User: The target is a UrcA family protein from Alphaproteobacteria, possibly a single domain of it, and the binder is an 80-residue minibinder.
Target sequence: MFRTLLASVAAVGFAGSAFAGTVFTAELESPVTKAEKIVAAKVLWNCEDTTCTAEMSRKTATVRTCKKVVKKIGKVSEFASASGALSAEELEVCNEAAK
Starting binder sequence: SPDYLSEEQDRRLMREIRRIAREVRARGLGADVQAARVFNRMNDAGLTDRQAINFLRRHYDFFSPEVQEILDQYIDYLLQ

The predicted pose of the binder on its target:
Amino acid sequence: MFRTLLASVAAVGFAGSAFAGTVFTAELESPVTKAEKIVAAKVLWNCEDTTCTAEMSRKTATVRTCKKVVKKIGKVSEFASASGALSAEELEVCNEAAK
Amino acid sequence: SPDYLSEEQDRRLMREIRRIAREVRARGLGADVQAARVFNRMNDAGLTDRQAINFLRRHYDFFSPEVQEILDQYIDYLLQ
Repeated sequence: MFRTLLASVAAVGFAGSAFAGTVFTAELESPVTKAEKIVAAKVLWNCEDTTCTAEMSRKTATVRTCKKVVKKIGKVSEFASASGALSAEELEVCNEAAK
Repeated sequence: SPDYLSEEQDRRLMREIRRIAREVRARGLGADVQAARVFNRMNDAGLTDRQAINFLRRHYDFFSPEVQEILDQYIDYLLQ
């Protein structure tokens, strides 16, 4: 009964949100020791084990963004969004910024 | 000063940030989601690092203690 009303309210709320971003995923070569929140590339990354995720307003994963991330969190084996992943060659260039 | 937003830019950005806070509260989302969306709006607004630091410091008391902890991390990142 009331669940139908909640679904209607939720739908209106979702339609009104202009602020949700695109999820980016970075797979780390080495896992974090505990779940942590790290600021990199001017966004907030949530990291657990080998997987870090962030919400960004841009849609496309780029080498430039990847470099900013690896400077903070270390080398990655994958850097991607729903629009696509960096190639192996792009990852190699990105990981040069990790030190 | 190039380190600060104009009054109009500041008001426009704070209007968006207040809307983010209301939507996060309405949807039961956490401080990490609120901070992430604030950072994304600041990035979209084209703030320089100094403008971002000064903006967050100016409006710091608007945010909850949980969000403030994340803002401190962000400011530290920009100061590196």
Every structure here is modelled, and better or worse is judged from computed predictions about the interface, not from measured binding. Could Ile70→Trp give the binder a tighter hold on the target?

Model: No, a looser hold is predicted, so the starting design stays the parent sequence. Ile70 sits on the binder's helix 4 and packs against Leu44, on a strand of the target. Trp70 keeps that contact and adds the target's Lys37. Nearby, the binder's Asp32 gains a salt bridge with Lys37 and its Ala36 reaches Leu44, but its Gln73 loses Val39 of the target. The contacts alone don't explain the drop; perhaps the much larger ring crowds its neighbours.

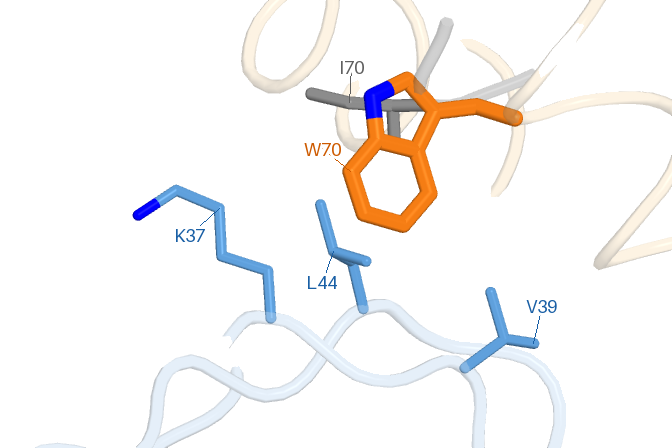
Binder Ile70→Trp beside target residues Lys37, Val39 and Leu44, with the old side chain in gray, the new one in orange and the target's residues in blue. The close-ups each come from a single predicted structure, whose polar contacts are dashed; a bond that most other predictions lack is treated as absent in the text.

User: Should I prioritize Ala36→Arg when choosing which binders to make?

Model: No, deprioritize it; predicted binding falls by a large margin. Ala36 is on the binder's helix 2, only just in reach of the target's Leu44. With Arg36, the model no longer settles on a reliable placement, so there are no new contacts to read. A likely reason is that a long, charged side chain is a poor match for a spot beside a leucine, where alanine is small and nonpolar.

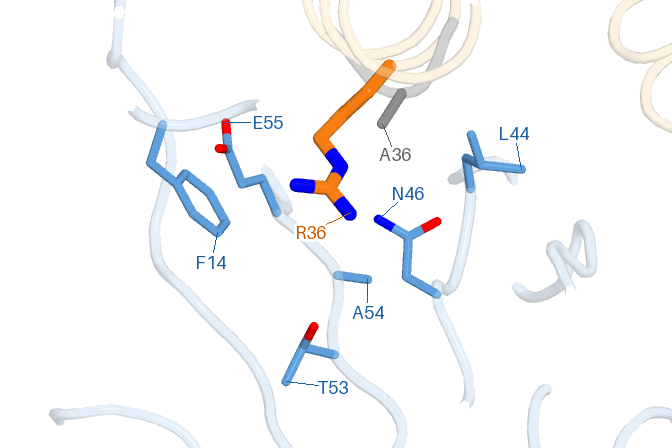
Binder Ala36→Arg, with target residues Phe14, Leu44, Asn46, Thr53, Ala54 and Glu55.

User: Does Arg41→Leu bring about stronger binding than that of the parent sequence?

Model: No, binding is predicted to weaken greatly. Arg41 is on helix 2 of the binder and has no lasting contact with the target, so the change removes no clear interaction. Even so, the mutant with Leu41 has no trustworthy modelled pose. The contacts don't say why. The parent sequence is still the starting design.

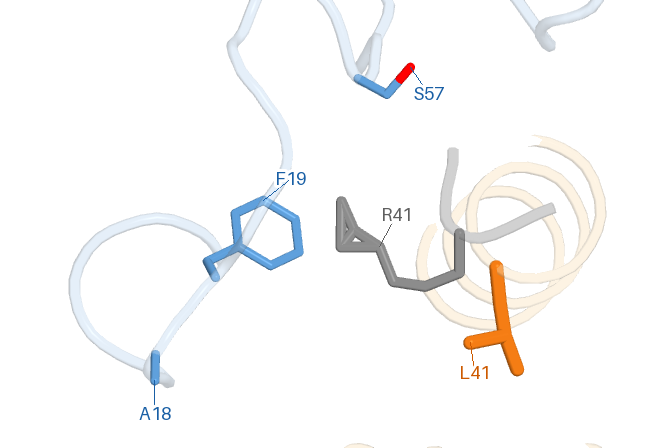
Binder Arg41→Leu, with target residues Ala18, Phe19 and Ser57.

User: Could Asp49→Tyr give the binder a tighter hold on the target?

Model: No, the predicted hold is far looser. Asp49, on the binder's helix 3, forms a salt bridge with Lys42, in a loop of the target. Tyr49 is neutral and cannot replace that pairing of opposite charges, and the model finds no dependable arrangement for the mutant. Losing the negative charge opposite a lysine is the probable cause.

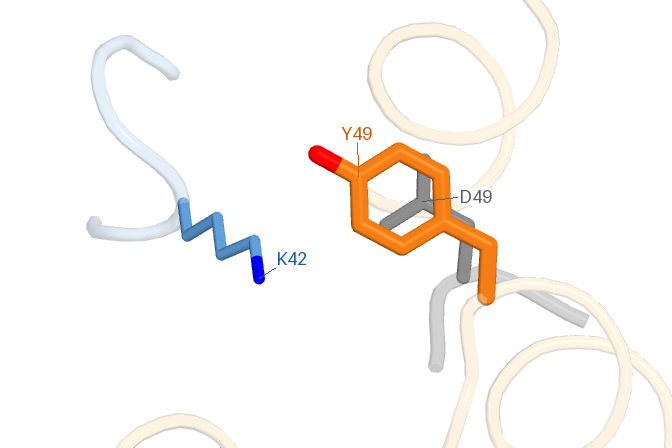
Binder Asp49→Tyr, with target residue Lys42.

User: Should I prioritize Asp32→Ser/Arg37→Ile/Leu78→Phe when choosing which binders to make?

Model: No, deprioritize it; predicted binding falls far below that of the parent sequence. On helix 2 of the binder, Asp32 packs against the target's Lys37, while Arg37 packs on Phe19 and Ala20 and forms a salt bridge with Glu55. On helix 4, Leu78 packs on Lys42. The mutant has no credible predicted pose. Isoleucine cannot keep the charge pairing with Glu55, and serine gives up a negative charge near a lysine. Either may contribute, but the three changes come together and the blame can't be divided.

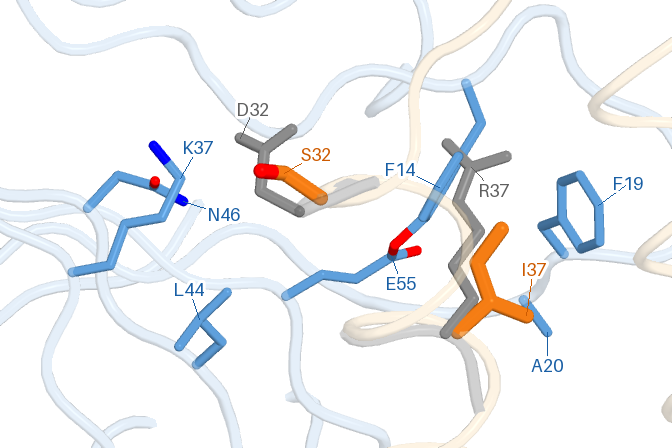
Binder Arg37→Ile and Asp32→Ser, with target residues Phe14, Phe19, Ala20, Lys37, Leu44, Asn46 and Glu55.

User: Does Arg41→Val bring about stronger binding than that of the parent sequence?

Model: No, binding is predicted to weaken, though less severely than with leucine here. Neither Arg41 nor Val41, on the binder's helix 2, holds a steady contact with the target. The interface therefore offers no direct explanation, and the starting design remains the parent sequence.

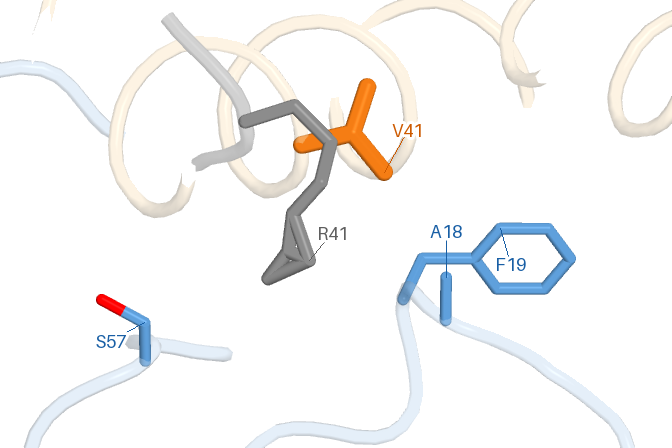
Binder Arg41→Val, with target residues Ala18, Phe19 and Ser57.

User: Could Glu16→Lys/Asp32→Ala/Tyr77→Phe give the binder a tighter hold on the target?

Model: No, a much looser hold is predicted. Glu16, on helix 1 of the binder, lies at the edge of contact with the target's Phe19, and Asp32 packs on Lys37. Tyr77, on helix 4, does more: it packs on Val39, Ala40, Lys42 and Lys72 and hydrogen-bonds to the backbone of Ala41. Phenylalanine has no hydroxyl group with which to make that bond, a plausible part of the loss. Still, the model gives no firm pose, and nothing here separates the three changes.

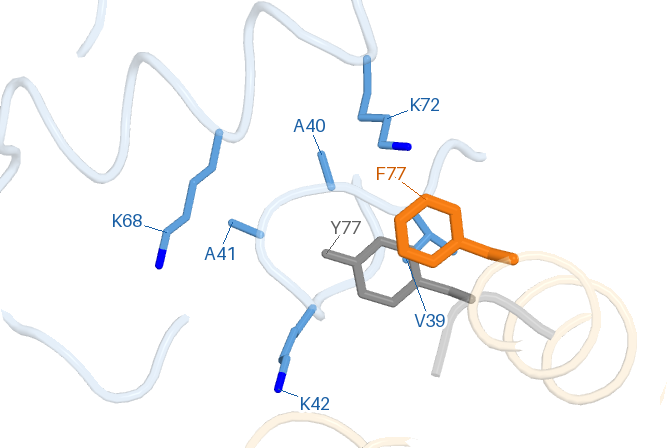
Binder Tyr77→Phe, with target residues Val39, Ala40, Ala41, Lys42, Lys68 and Lys72.

User: Should I prioritize Asn40→Leu when choosing which binders to make?

Model: Yes, prioritize it; binding is predicted to rise, and Leu40 is carried forward in a new parent sequence. Asn40, on the binder's helix 2, hydrogen-bonds to the backbone of the target's Glu55 and packs on Met56 and Ser57. Leu40 gives up that bond and the serine, packing on Glu55 and Met56 instead. The binder's Tyr74 also loses its hydrogen bond to the backbone of Lys42. The gain despite these losses suggests that a nonpolar side chain suits the spot beside Met56 better than a polar one.

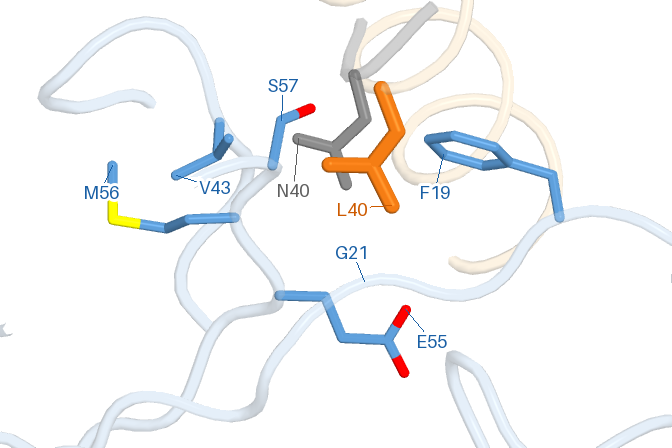
Binder Asn40→Leu, with target residues Phe19, Gly21, Val43, Glu55, Met56 and Ser57.

User: Does Glu23→Ala/Gly46→Arg/Gln68→Arg bring about stronger binding than that of the parent sequence?

Model: Yes, stronger binding is predicted, and all three changes join Leu40 in the parent sequence. Glu23, on helix 1 of the binder, hydrogen-bonds to the backbone of Ser17 in a target helix; Ala23 packs on the target's Phe14 instead. Position 46, in a binder loop, and position 68, on helix 4, have no steady target contact before or after. Small, nonpolar alanine is compatible with a phenylalanine neighbour, but the gain belongs to the set, not to any one member.

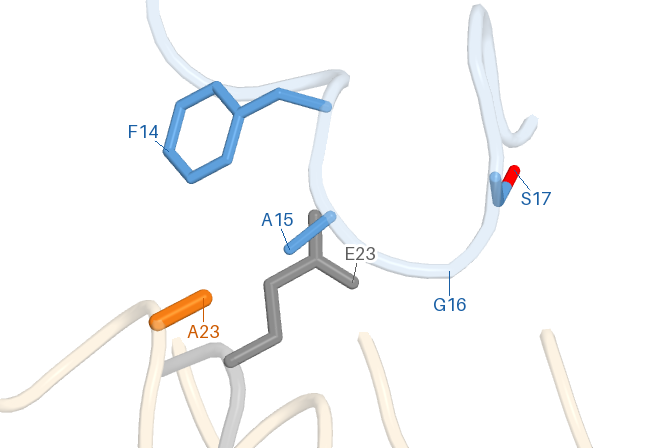
Binder Glu23→Ala, with target residues Phe14, Ala15, Gly16 and Ser17.

User: Could Arg27→Tyr/Phe39→Trp/Asp44→Asn give the binder a tighter hold on the target?

Model: No, the hold is predicted to be far looser. In the parent sequence, Arg27 on helix 1 packs on the target's Phe14. On helix 2, Phe39 packs on Leu44 and Asp44 hydrogen-bonds to Ser57. The mutant yields no pose worth trusting, so the fate of each contact is unknown. Tryptophan is bulkier than phenylalanine and asparagine lacks aspartate's charge, but which change does the damage can't be told from this combination.

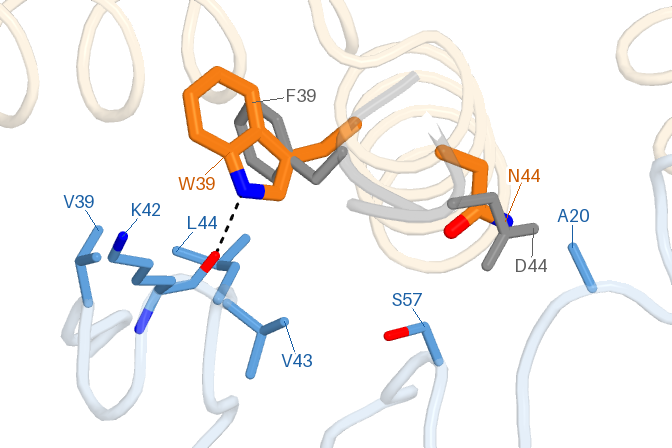
Binder Phe39→Trp and Asp44→Asn, with target residues Ala20, Val39, Lys42, Val43, Leu44 and Ser57.

User: Should I prioritize Arg41→Ala when choosing which binders to make?

Model: There is no particular reason to; predicted binding is about unchanged, and Arg41 stays in the parent sequence. Here Arg41, on the binder's helix 2, makes only a marginal contact with the target's Ser17, and Ala41 makes no steady one. Losing so little fits the flat result. Leucine and valine do worse at this position, but they are tried in the starting design, so the comparison isn't exact.

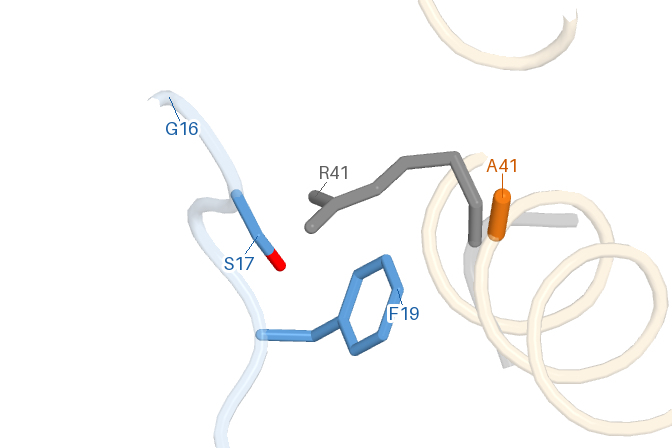
Binder Arg41→Ala, with target residues Gly16, Ser17 and Phe19.

User: Does Tyr74→His bring about stronger binding than that of the parent sequence?

Model: No, binding is predicted to weaken greatly. Tyr74, on helix 4 of the binder, packs on the target's Val39 and Lys42, and His74 packs on the same two residues. The binder's Arg41 even gains a contact with Phe19. The contact list therefore doesn't explain the fall. Histidine is smaller and more polar than tyrosine, which may matter, but that is only an inference.

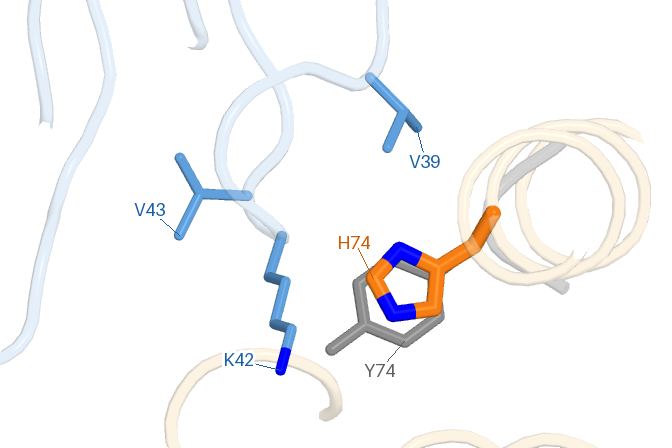
Binder Tyr74→His, with target residues Val39, Lys42 and Val43.

User: Could Gln73→Leu give the binder a tighter hold on the target?

Model: Yes, a tighter hold is predicted, and Leu73 is carried into the parent sequence. Gln73, on the binder's helix 4, packs on the target's Val39 and hydrogen-bonds to its backbone. Leu73 loses both and packs on Lys37, which the binder's Ile70 now also touches, while Asp32 lets go of it. Leucine can make nonpolar contact with the hydrocarbon part of a lysine side chain, which may outweigh the lost hydrogen bond.

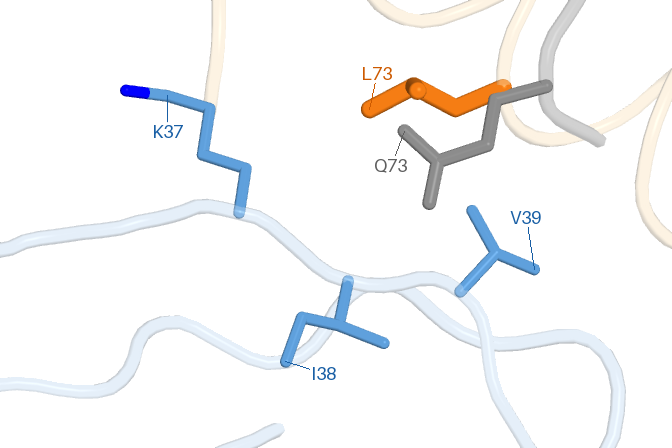
Binder Gln73→Leu, with target residues Lys37, Ile38 and Val39.

User: Should I prioritize Leu40→Trp when choosing which binders to make?

Model: No, deprioritize it; predicted binding falls sharply. Leu40, on helix 2 of the binder, packs on the target's Glu55 and Met56, whereas Trp40 packs on Phe19 and Ser57. Asp32 regains Lys37, with a salt bridge. Against that, Ala36 and Phe39 both lose Leu44, and Arg37 loses Ala20. Tryptophan is probably too large here, disturbing contacts along the same helix.

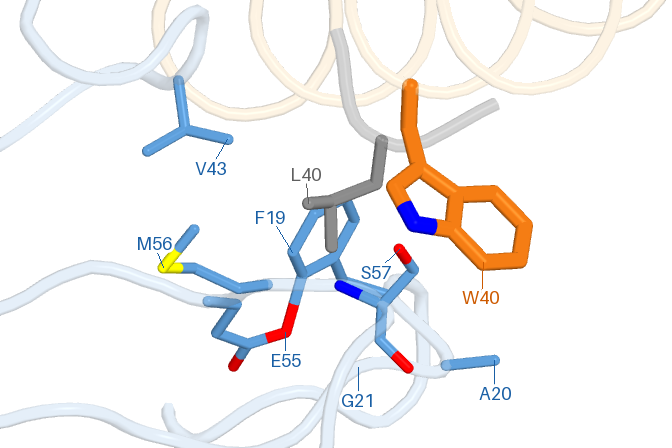
Binder Leu40→Trp, with target residues Phe19, Ala20, Gly21, Val43, Glu55, Met56 and Ser57.

User: Does Ala36→Gln/Leu73→Ile/Tyr74→Asp bring about stronger binding than that of the parent sequence?

Model: No, binding is predicted to be far weaker. On the binder, Ala36 of helix 2 packs on the target's Leu44, while on helix 4 Leu73 packs on Lys37 and Tyr74 on Val39 and Lys42. No convincing pose emerges for the mutant. Aspartate lacks tyrosine's aromatic ring, and glutamine puts a larger, polar group beside a leucine. Both are plausible faults, but the combination can't show how much each one costs.

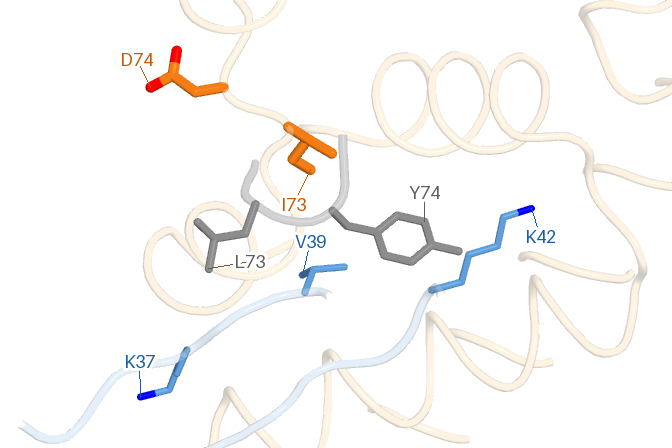
Binder Tyr74→Asp and Leu73→Ile, laid onto the pose of the earlier design, with target residues Lys37, Val39 and Lys42.

User: Could Glu16→Asp give the binder a tighter hold on the target?

Model: No, the hold is predicted to stay similar, and Glu16 is kept. From helix 1 of the binder, Glu16 barely reaches the target's Phe19, while Asp16 packs on it. Elsewhere, Asp44 loses its hydrogen bond to Ser57, Tyr77 loses Ala40 and Leu78 loses Lys42. The change preserves the negative charge, which fits a small effect, though the contacts don't show why those losses cost so little.

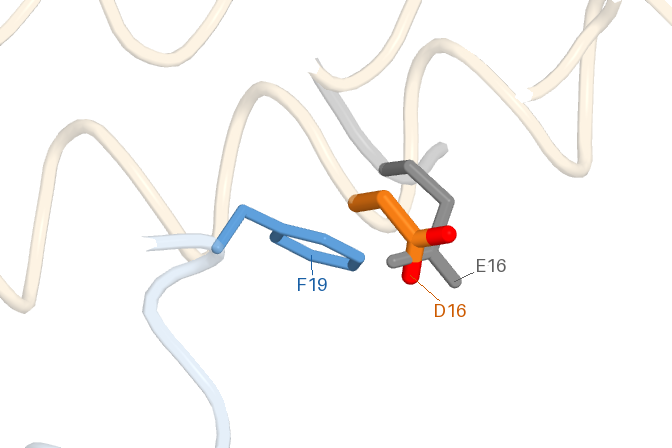
Binder Glu16→Asp, with target residue Phe19.

User: Which sequence is the best overall?

Model: It is the parent sequence with Leu73, which also carries Leu40, Ala23, Arg46 and Arg68. It is predicted to bind far better than the starting design, and its modelled interface is confident.
Best binder sequence: SPDYLSEEQDRRLMREIRRIARAVRARGLGADVQAARVFLRMNDARLTDRQAINFLRRHYDFFSPEVREILDLYIDYLLQ

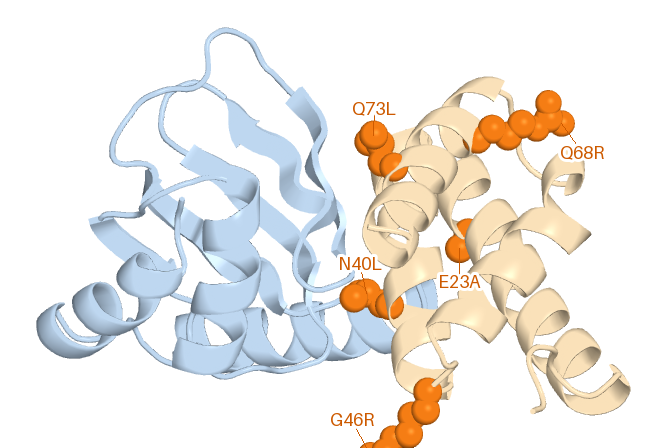
The whole final complex, with the target in pale blue, the binder in pale orange and the side chains that differ from the start as orange spheres.

User: What does this target want from a binder?

Model: The predictions favor nonpolar side chains of moderate size on two binder helices. At position 40, leucine beside the target's Glu55 and Met56 does better than asparagine or tryptophan. At position 73, leucine against Lys37 does better than glutamine; isoleucine appears only within a failed combination. At position 70, isoleucine beside Leu44 is favored over tryptophan. Position 36 favors small alanine: arginine fares far worse, and glutamine appears only in a losing set.

Charge and aromatic character matter too. Asp49 should stay, to face Lys42. Tyr74 should stay as well, since histidine is much worse even with the same contacts. Keeping Arg37 opposite Glu55, Tyr77 against the stretch from Val39 to Lys42, and Phe39, Asp44 and Leu78 is sensible, but those positions are tested only in combinations, so their individual value is unproven.

Some positions ask for less. Swapping Glu16 for aspartate or Arg41 for alanine changes little, though leucine and valine at 41 do worse. Ala23, Arg46 and Arg68 help as a group, with no telling which matters. Above all, avoid oversized rings at 40 and 70, a long charged side chain at 36, and the loss of the negative charge at 49. A hydrogen bond is not always worth protecting: at 40 and 73, the predictions favor leucine even though one is lost.